# An antibody Fv against a Bradyrhizobium Omp19 domain protein

An aspartate in a short loop between two strands stands out at this site, where both chains of the starting antibody meet it. The target is an alkaline proteinase inhibitor/outer membrane lipoprotein Omp19 domain-containing protein from Bradyrhizobium. All structures and binding outcomes here come from computational prediction, not measurement.

Target sequence: MAGTWSGAGSVTLDDGSSERIRCRATYHVGGPRMTMNLTCASDAYKFNLAADVQAEGSAVSGNWSESSRNVNGSLEGRGGGGNFQVVASAPGFNADISMRTSGNRQSVTIRADSQFRGANITLSK

Starting design: VH: QVQLVQSGAEVKKPGASVKVSCKASGYTFTKYSMHWVRQAPGQGLEWMGRILPGYGETKYAPRLQDRVTMTRDTSTSTVYMELSSLRSEDTAVYYCARHWYSRDDSRPGIAYWGQGTTVTVSS VL: DVVMTQSPLSLPVTLGQPASISCKSSQSLVNDDGYTNLNWFQQRPGQSPRRLIYKASNRMSGVPDRFSGSGSGTDFTLKISRVEAEDVGVYYCMQNLEVPFTFGQGTRLEIK

Backbone model:
């Protein structure tokens, strides 16, 4: 899972519009700790997500930030082996994040309750 | 309490531009999209476009997209709509309106409107 | 673009009698979350629009219970069970399924 991944996807906004995005992710893994940087952009939309998570068994917890909107919060859920099901939380914001990794391919699904409804992203290494 | 307070009435000549402001208060400015809707005298409502105030992403009605520009200032919680190359047909009341949508919110849509700004285009 | 068509465009009504306004959309207004993205607004002369109904049938707080919305998919109705003098104005349906958000032409309710 560690390394640099790239790919594409889409975001759906609160007004029903969709944007095609290109994404790059970098993972650093050290024992029970992982950090992630995910940057996605189109001509008109971008987000830059950073996360720092700690595992204890299959339980994961940590922090996240999104620099395009200057938002940060907490992250809790389950994960292991490059697969994660987590909830990202901040005041007035929640998102369910599902990540599935198989070999050198990864899918990320985000469903949120903010100005964007969610995102679907496919990455490869 | 959510409030949207718009700038005052404007009188313009054909070919000029107008810039209308909408100051938001009573909520987290960057969380909700801001839409502009206009209404010519005796006519219905026309959607003009919207801005997402967090990063400034815009989308405009195709009929207006070459003449309309929407911007925001997050430090003052204010949205602006500028319409250029004004014509007499642009005489209208211009409204800002806040749109909300969430899977978990019980009241999606537009519930909060500014008071309206009358723009009169006359020679 | 989603086209919204209202009928009638003019609705004279006797005080105390029911009124009914139809709104039809050119495509389903139900989104992937199961919401019906249909709103009804009342506009009195010189005023901003006031939302009466969201999600086709949900009444806003402070809206009298004589107002009701119904319908799904593409066909929607606003009903006033007993028209009062304060109900005079123009009524609009609006879709917020996707931008550009679009309005019906408006229905002018008058007391005859």
């Amino acid at each position: 899972m560690a390394g640099t991944w790239s790919g594409a996807g889409s975001v759906t906004l609160d007004d029903g519009s969709s944007e095609r995005i290109r994404c790059r992710a970098t993972y650093h893994v050290g024992g029970p700790r992982m950090t992630m940087n995910l940057t996605c952009a189109s001509d008109a939309y971008k987000f830059n997500l950073a996360a720092d998570v700690q595992a204890e068994g299959s339980a994961v917890s940590g922090n996240w930030s999104e620099s395009s909107r200057n938002v940060n919060g907490s992250l809790e859920g389950r994960g292991g082996g490059g697969n994660f099901q987590v909830v990202a939380s901040a005041p007035g914001f929640n998102a369910d994040i599902s990540m599935r990794t198989s070999g050198n391919r990864q899918s990320v699904t985000i469903r949120a309750d903010s100005q964007f409804r969610g995102a679907n992203i496919t990455l490869s290494k | 309490q959510v409030q949207l307070v718009q700038s005052g009435a404007e009188v313009k000549k054909p070919g000029a531009s107008v810039k209308v402001s909408c100051k938001a208060s009573g909520y987290t400015f960057t969380k909700y999209s801001m839409h502009w809707v206009r209404q010519a005298p005796g006519q219905g409502l026309e959607w003009m476009g919207r801005i997402l105030p967090g990063y400034g992403e815009t989308k405009y009605a195709p009929r207006l997209q070459d003449r309309v520009t929407m911007t925001r200032d997050t430090s003052t919680s204010t949205v602006y709509m500028e319409l250029s190359s004004l014509r007499s047909e642009d005489t209208a009341v211009y409204y800002c309106a806040r749109h909300w949508y969430s899977r978990d919110d019980s009241r999606p849509g537009i519930a909060y409107w500014g008071q309206g700004t009358t723009v009169t285009v006359s020679s | 673009d989603v086209v919204m068509t209202q009928s009638p465009l003019s609705l004279p009504v006797t005080l105390g009698q029911p009124a009914s306004i139809s709104c039809k959309s050119s495509q389903s207004l139900v989104n992937d979350d199961g919401y019906t993205n249909l709103n009804w607004f009342q506009q009195r002369p010189g005023q901003s629009p006031r939302r009466l109904i969201y999600k086709a049938s949900n009444r806003m707080s402070g809206v009298p219970d004589r107002f009701s919305g119904s319908g799904s998919g593409t066909d929607f109705t606003l009903k006033i069970s007993r028209v009062e003098a304060e109900d005079v104005g123009v009524y609009y349906c609006m879709q917020n399924l996707e931008v550009p958000f679009t309005f019906g032409q408006g229905t002018r309710l008058e007391i005859k």

Numbering is sequential along each chain. Antibody residues carry VH or VL, and unprefixed residues belong to the target.

That aspartate, D15, begins in a salt bridge with VH R50 and lies against VL V99 and VL F101. Elsewhere, Q115 hydrogen-bonds to the CDR-H1 backbone, and R69 pairs with VH E57.

## VH W100→D and VL V99→L

The predicted interaction loses strength against the starting design. VH W100 originally rests on S114, and VL V99 on D15 and S17. The variant has no reliable pose, so neither replacement can be singled out.

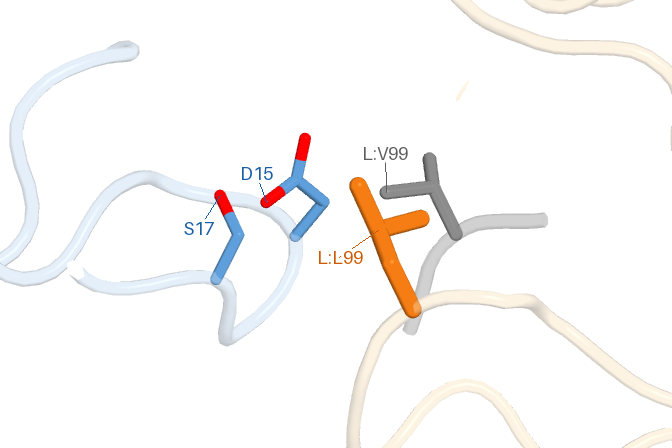
VL V99→L beside D15 and S17, with the old side chain gray, the new one orange and target residues blue. In every panel, a dashed line is a polar contact in that particular model; the discussion ignores those that don't recur across predictions.

## VH Y101→F and VH R103→F

With these phenylalanines in CDR-H3, predicted affinity is lowered. VH Y101 lies against D14 and R117, while VH R103 forms a salt bridge with D96 and a hydrogen bond to the R111 backbone. Removing polar groups may be the cost, though the variant's placement is uncertain.

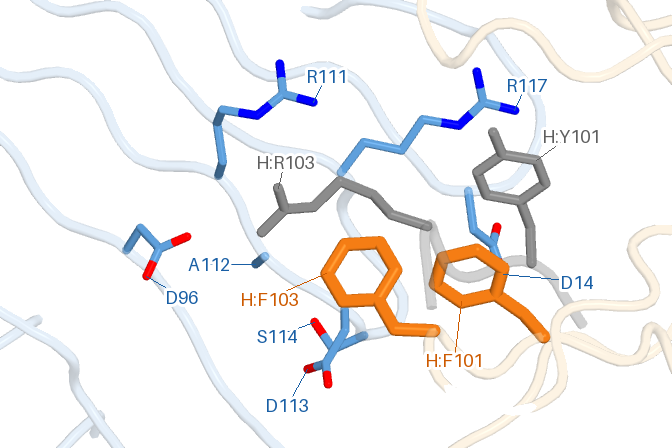
VH Y101→F and VH R103→F laid onto the earlier pose, near D14, D96, R111 and R117.

## VH L52→S and VH R103→D

This variant seems, in the model, to bind less strongly than the starting design. Serine shrinks the side chain touching Q115, and aspartate reverses the charge facing D96. Repulsion is plausible, but no dependable pose confirms it.

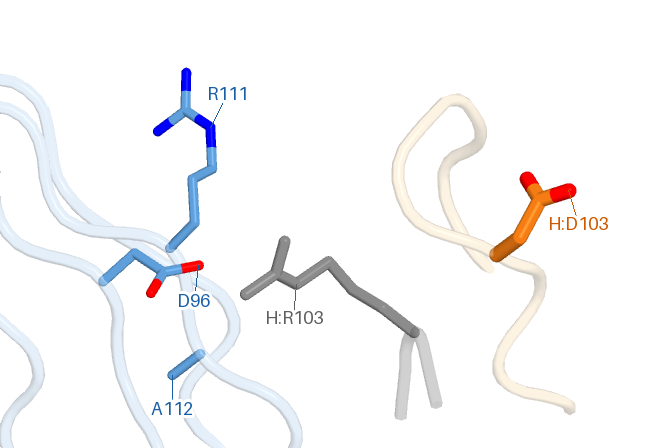
VH R103→D near D96, R111 and A112.

## VH P53→T and VL V99→Y

The modelled interaction gains strength, and this variant becomes the working design. Proline at VH 53 only grazes Q115, whereas threonine hydrogen-bonds to it through backbone and side chain. VL Y99 gives up valine's backbone bond to D15, but reaches L13 and hydrogen-bonds to D15 and S17.

The pose also shifts: VH S33 and VH H35 engage D14 and D15 respectively, while VH R50 releases D15 and S17. Either replacement could drive the gain.

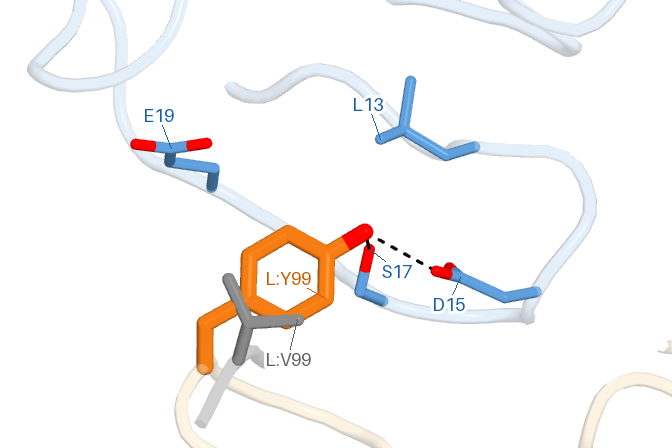
VL V99→Y near L13, D15, S17 and E19, with the old binder laid onto the new pose.

## VH H99→Y, VH R103→P, VL D33→E and VL Y99→V

Relative to the working design, predicted affinity is sharply lowered. The replacements alter two residues touching D15, remove the salt-bridge partner of D96 and lengthen that of R111. Without a trustworthy pose, these effects cannot be separated.

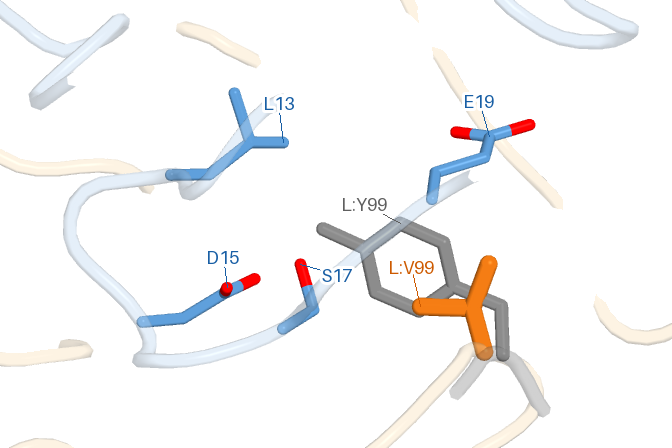
VL Y99→V laid onto the earlier pose, near L13, D15, S17 and E19.

## VH L52→I and VH Y55→H

This variant is expected to bind about as strongly as the working design, which stays unchanged. Isoleucine keeps contact with Q115 but loses F116, and histidine only brushes R69 where tyrosine covers R69 and V71. New CDR-H3 bonds to D113 and R117 may offset these losses and those of hydrogen bonds to D14 and Q115.

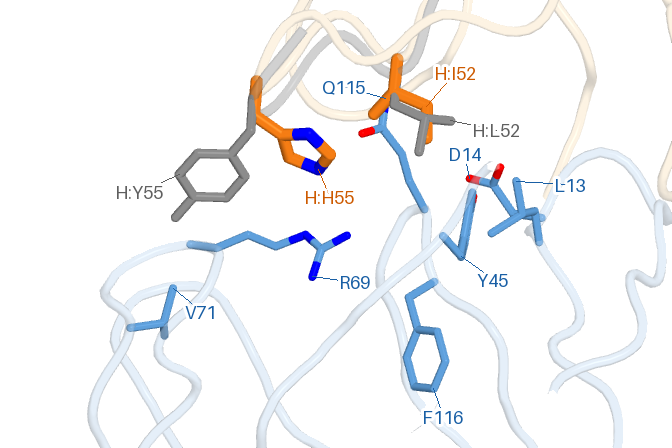
VH L52→I and VH Y55→H near R69, V71, Q115 and F116.

## VH Y32→H and VH Y101→G

The computed interaction gains strength, and both replacements are kept. VH H32 preserves the backbone hydrogen bond to Q115. Glycine gives up tyrosine's packing against D14 and R117, yet neighboring VH S102 gains a backbone hydrogen bond to R117. The loop may settle more favorably, though neither replacement is tested alone.

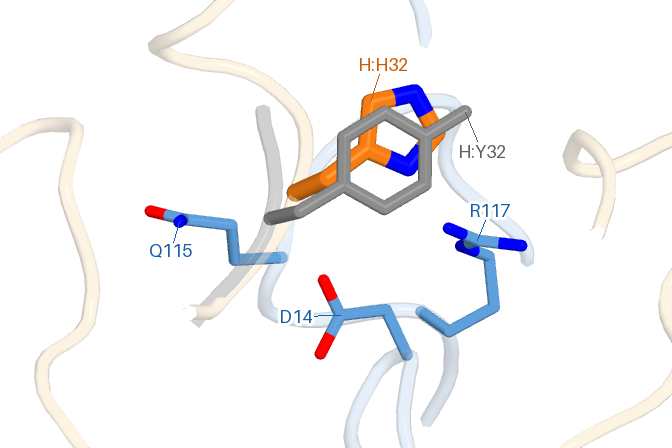
VH Y32→H near D14, Q115 and R117.

## VH H32→Y and VH R103→F

With this pair, predicted affinity falls below that of the working design. VH 32 bonds to Q115 either way. VH F103, however, barely reaches R117 and lacks arginine's bonds to D96 and the R111 backbone, and the VH S102 bond also disappears. The contacts suggest that losing arginine is the larger cost.

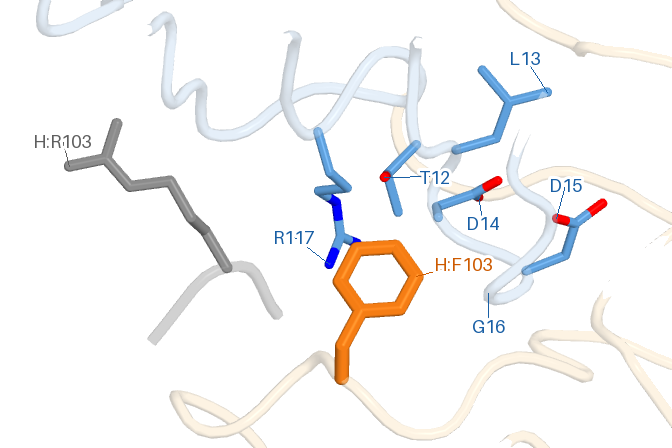
VH R103→F near D14, D15 and R117, with the old binder laid onto the new pose.

## VL D32→S and VL F101→V

In the model, this variant seems to bind far less strongly, and it finds no convincing pose. VL D32 normally hydrogen-bonds to S10, and VL F101 covers D15 and S17. The shorter side chains may fail to reach those partners.

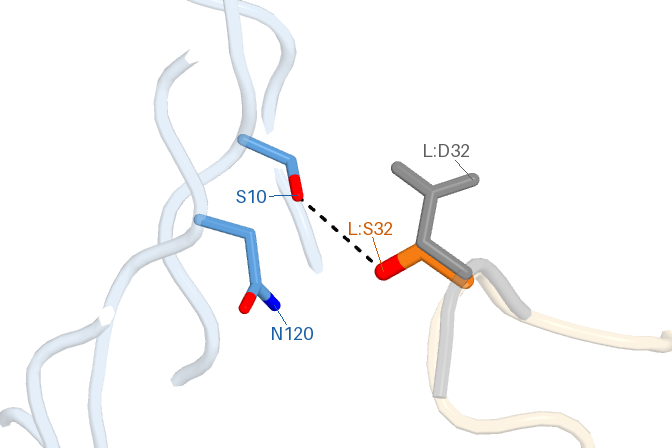
VL D32→S near S10 and N120.

## VH Y55→A, VL D32→N and VL F101→Y

The predicted interaction loses much of its strength. Alanine removes the ring against R69, asparagine neutralizes the partner of S10, and tyrosine adds a hydroxyl near D15 and S17. The variant cannot be placed reliably, leaving the cause open.

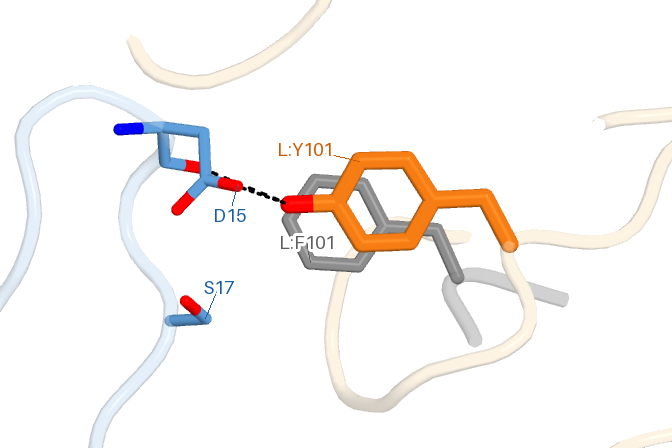
VL F101→Y beside D15 and S17.

## VH G109→K, VL N31→D and VL N96→S

Relative to the working design, computed affinity is lowered. VH K109 loses glycine's backbone hydrogen bond to D15. VL S96 keeps the backbone pairing with S17 but drops asparagine's bond to the D15 backbone, and VL D31 loses a marginal touch on G16. A looser hold on D15 is a likely reason, alongside lost VH L52 packing.

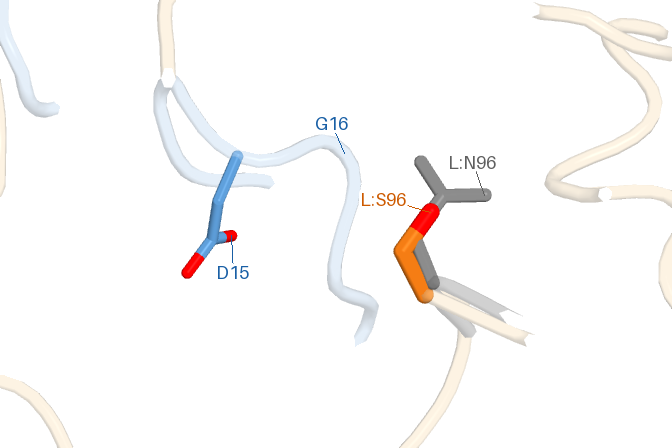
VL N96→S near D15 and G16.

## VH L52→R, VH H99→F and VL N37→L

This variant is expected to bind far less strongly than the working design. Arginine brings charge where leucine meets Q115 and F116, while the other replacements remove polar groups near D14, D15 and G16. A chemical mismatch is possible, but there is no reliable pose to inspect.

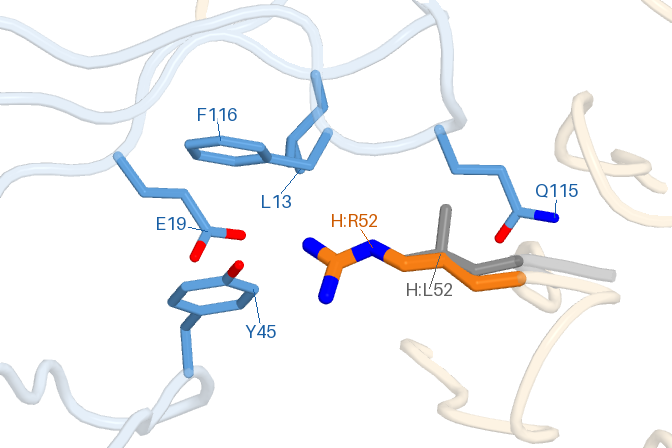
VH L52→R near L13, Y45, Q115 and F116.

## VH H99→L, VH G101→F, VL M60→A and VL E98→Q

The modelled interaction gains strength, and all four replacements carry forward. Where glycine has no steady contact, VH F101 lies against D15 and G16 and makes backbone hydrogen bonds to D14 and R117. This plausibly outweighs the reduced contact of VH L99 with D14 and D15, although it is not isolated. VL Q98 just reaches S18, and VL 60 stays off the interface.

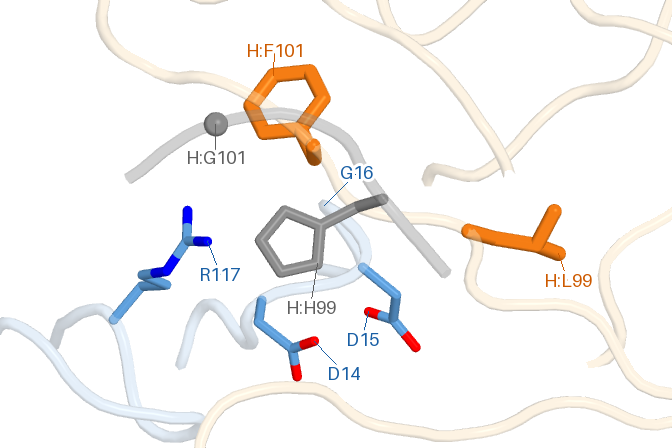
VH H99→L and VH G101→F near D14, D15, G16 and R117.

## VH G54→K, VH I110→N and VL Y99→A

With these replacements, predicted affinity is raised, and all three join the working design. VH K54 keeps glycine's backbone bond to Q115, and VH 110 has no steady contact before or after. Alanine gives up tyrosine's hydrogen bonds to D15 and S17, but VH R50 regains its salt bridge to D15 and its bond to S17. The smaller residue may make room for arginine, a charged partner suited to aspartate.

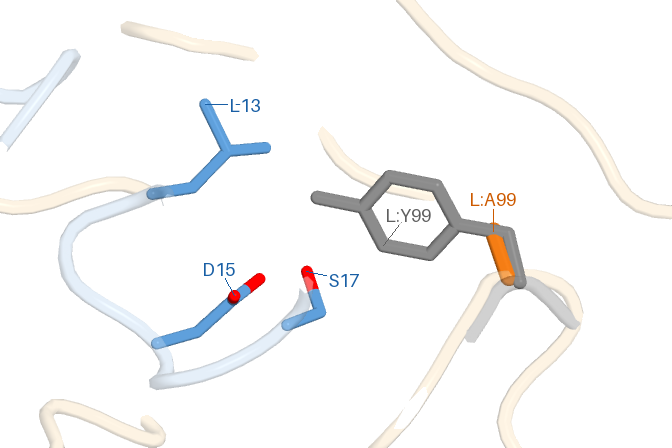
VL Y99→A near L13, D15 and S17.

## VH K31→R and VH L52→Y

In the prediction, this variant seems to bind far less strongly. VH R31 turns glancing contacts into hydrogen bonds with the D113 and Q115 backbones. VH Y52 still meets L13 and Y45 but trades F116 for Q115, while VH T53 and VH K54 lose their backbone bonds to Q115. The added bulk may disturb how CDR-H2 holds that glutamine.

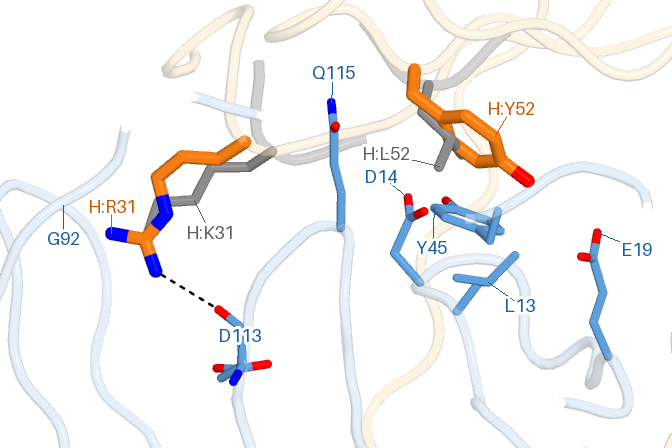
VH K31→R and VH L52→Y near L13, Y45, D113 and Q115.

## VH S33→G and VH R50→K

The predicted interaction keeps the strength of the working design, and the pair is not adopted. Glycine retains the backbone bond to D14 without serine's side-chain bond. Lysine still engages D15 and S17 but loses L13 and Y45, suggesting that the retained contacts matter more.

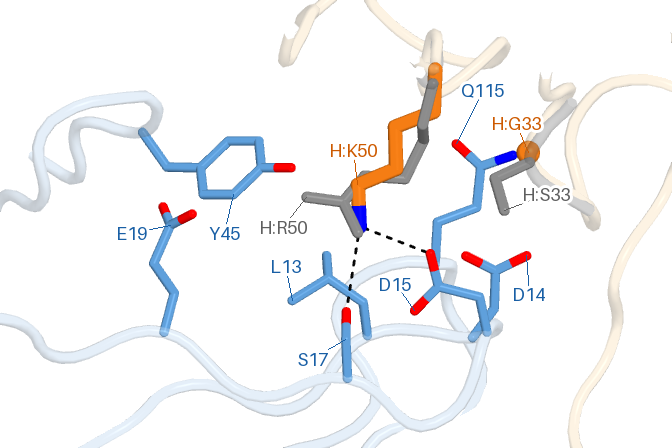
VH S33→G and VH R50→K near L13, D14, D15, S17 and Y45.

## VH H32→Q, VH T53→Y and VH Y55→W

Relative to the working design, modelled affinity is lowered. VH Q32 loses the backbone bond to Q115, and VH Y53 keeps its backbone bond but lacks threonine's side-chain one. Tryptophan covers R69 and V71 as tyrosine does, so reduced bonding to Q115 is the likelier cause.

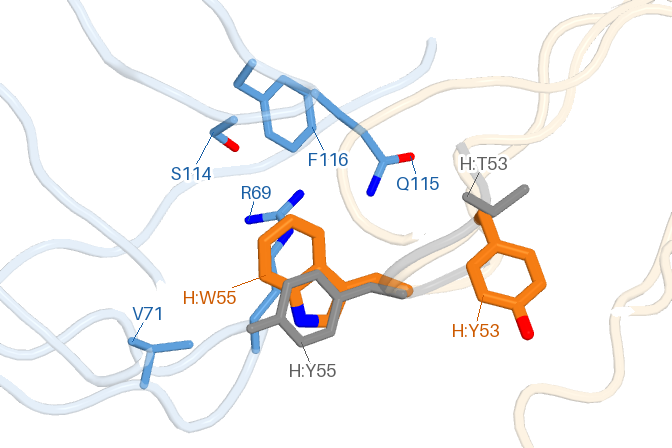
VH T53→Y and VH Y55→W near R69, V71, Q115 and F116.

## The final design and what the target wants

The best design is the one completed by VH G54→K, VH I110→N and VL Y99→A. It also carries VH H32, VH T53, VH L99, VH F101, VL A60 and VL Q98, and is predicted to bind far more strongly than the start.

Final design: VH: QVQLVQSGAEVKKPGASVKVSCKASGYTFTKHSMHWVRQAPGQGLEWMGRILTKYGETKYAPRLQDRVTMTRDTSTSTVYMELSSLRSEDTAVYYCARLWFSRDDSRPGNAYWGQGTTVTVSS VL: DVVMTQSPLSLPVTLGQPASISCKSSQSLVNDDGYTNLNWFQQRPGQSPRRLIYKASNRASGVPDRFSGSGSGTDFTLKISRVEAEDVGVYYCMQNLQAPFTFGQGTRLEIK

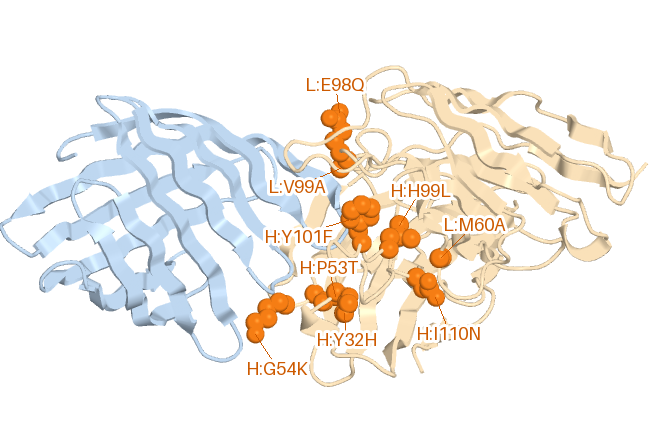
The final complex, with the target pale blue, the binder pale orange and side chains that differ from the start as orange spheres.

The predictions favor a binder that surrounds D14, D15 and S17 while holding Q115 with hydrogen bonds. Because the replacements come in groups, preferences at single positions remain inferences. Around D15, the favored arrangement has a positive side chain at VH 50, histidine at VH 35, asparagine at VL 96 and phenylalanines at VH 101 and VL 101. VL 99 can be small when VH R50 takes over its partners.

Q115 is held largely by the CDR-H1 and CDR-H2 backbones, helped by a small hydroxyl side chain at VH 53. Nearby, the models favor a medium aliphatic residue at VH 52 and retain VH E57 against R69.

Variants with tyrosine, arginine or serine at VH 52, or with VL D32 and VL F101 replaced together, fare poorly in the predictions. So does every variant replacing VH R103, although the final pose lacks its D96 salt bridge and does not explain that preference. Extra contacts that come at the expense of the CDR-H2 bonds to Q115 also look best avoided.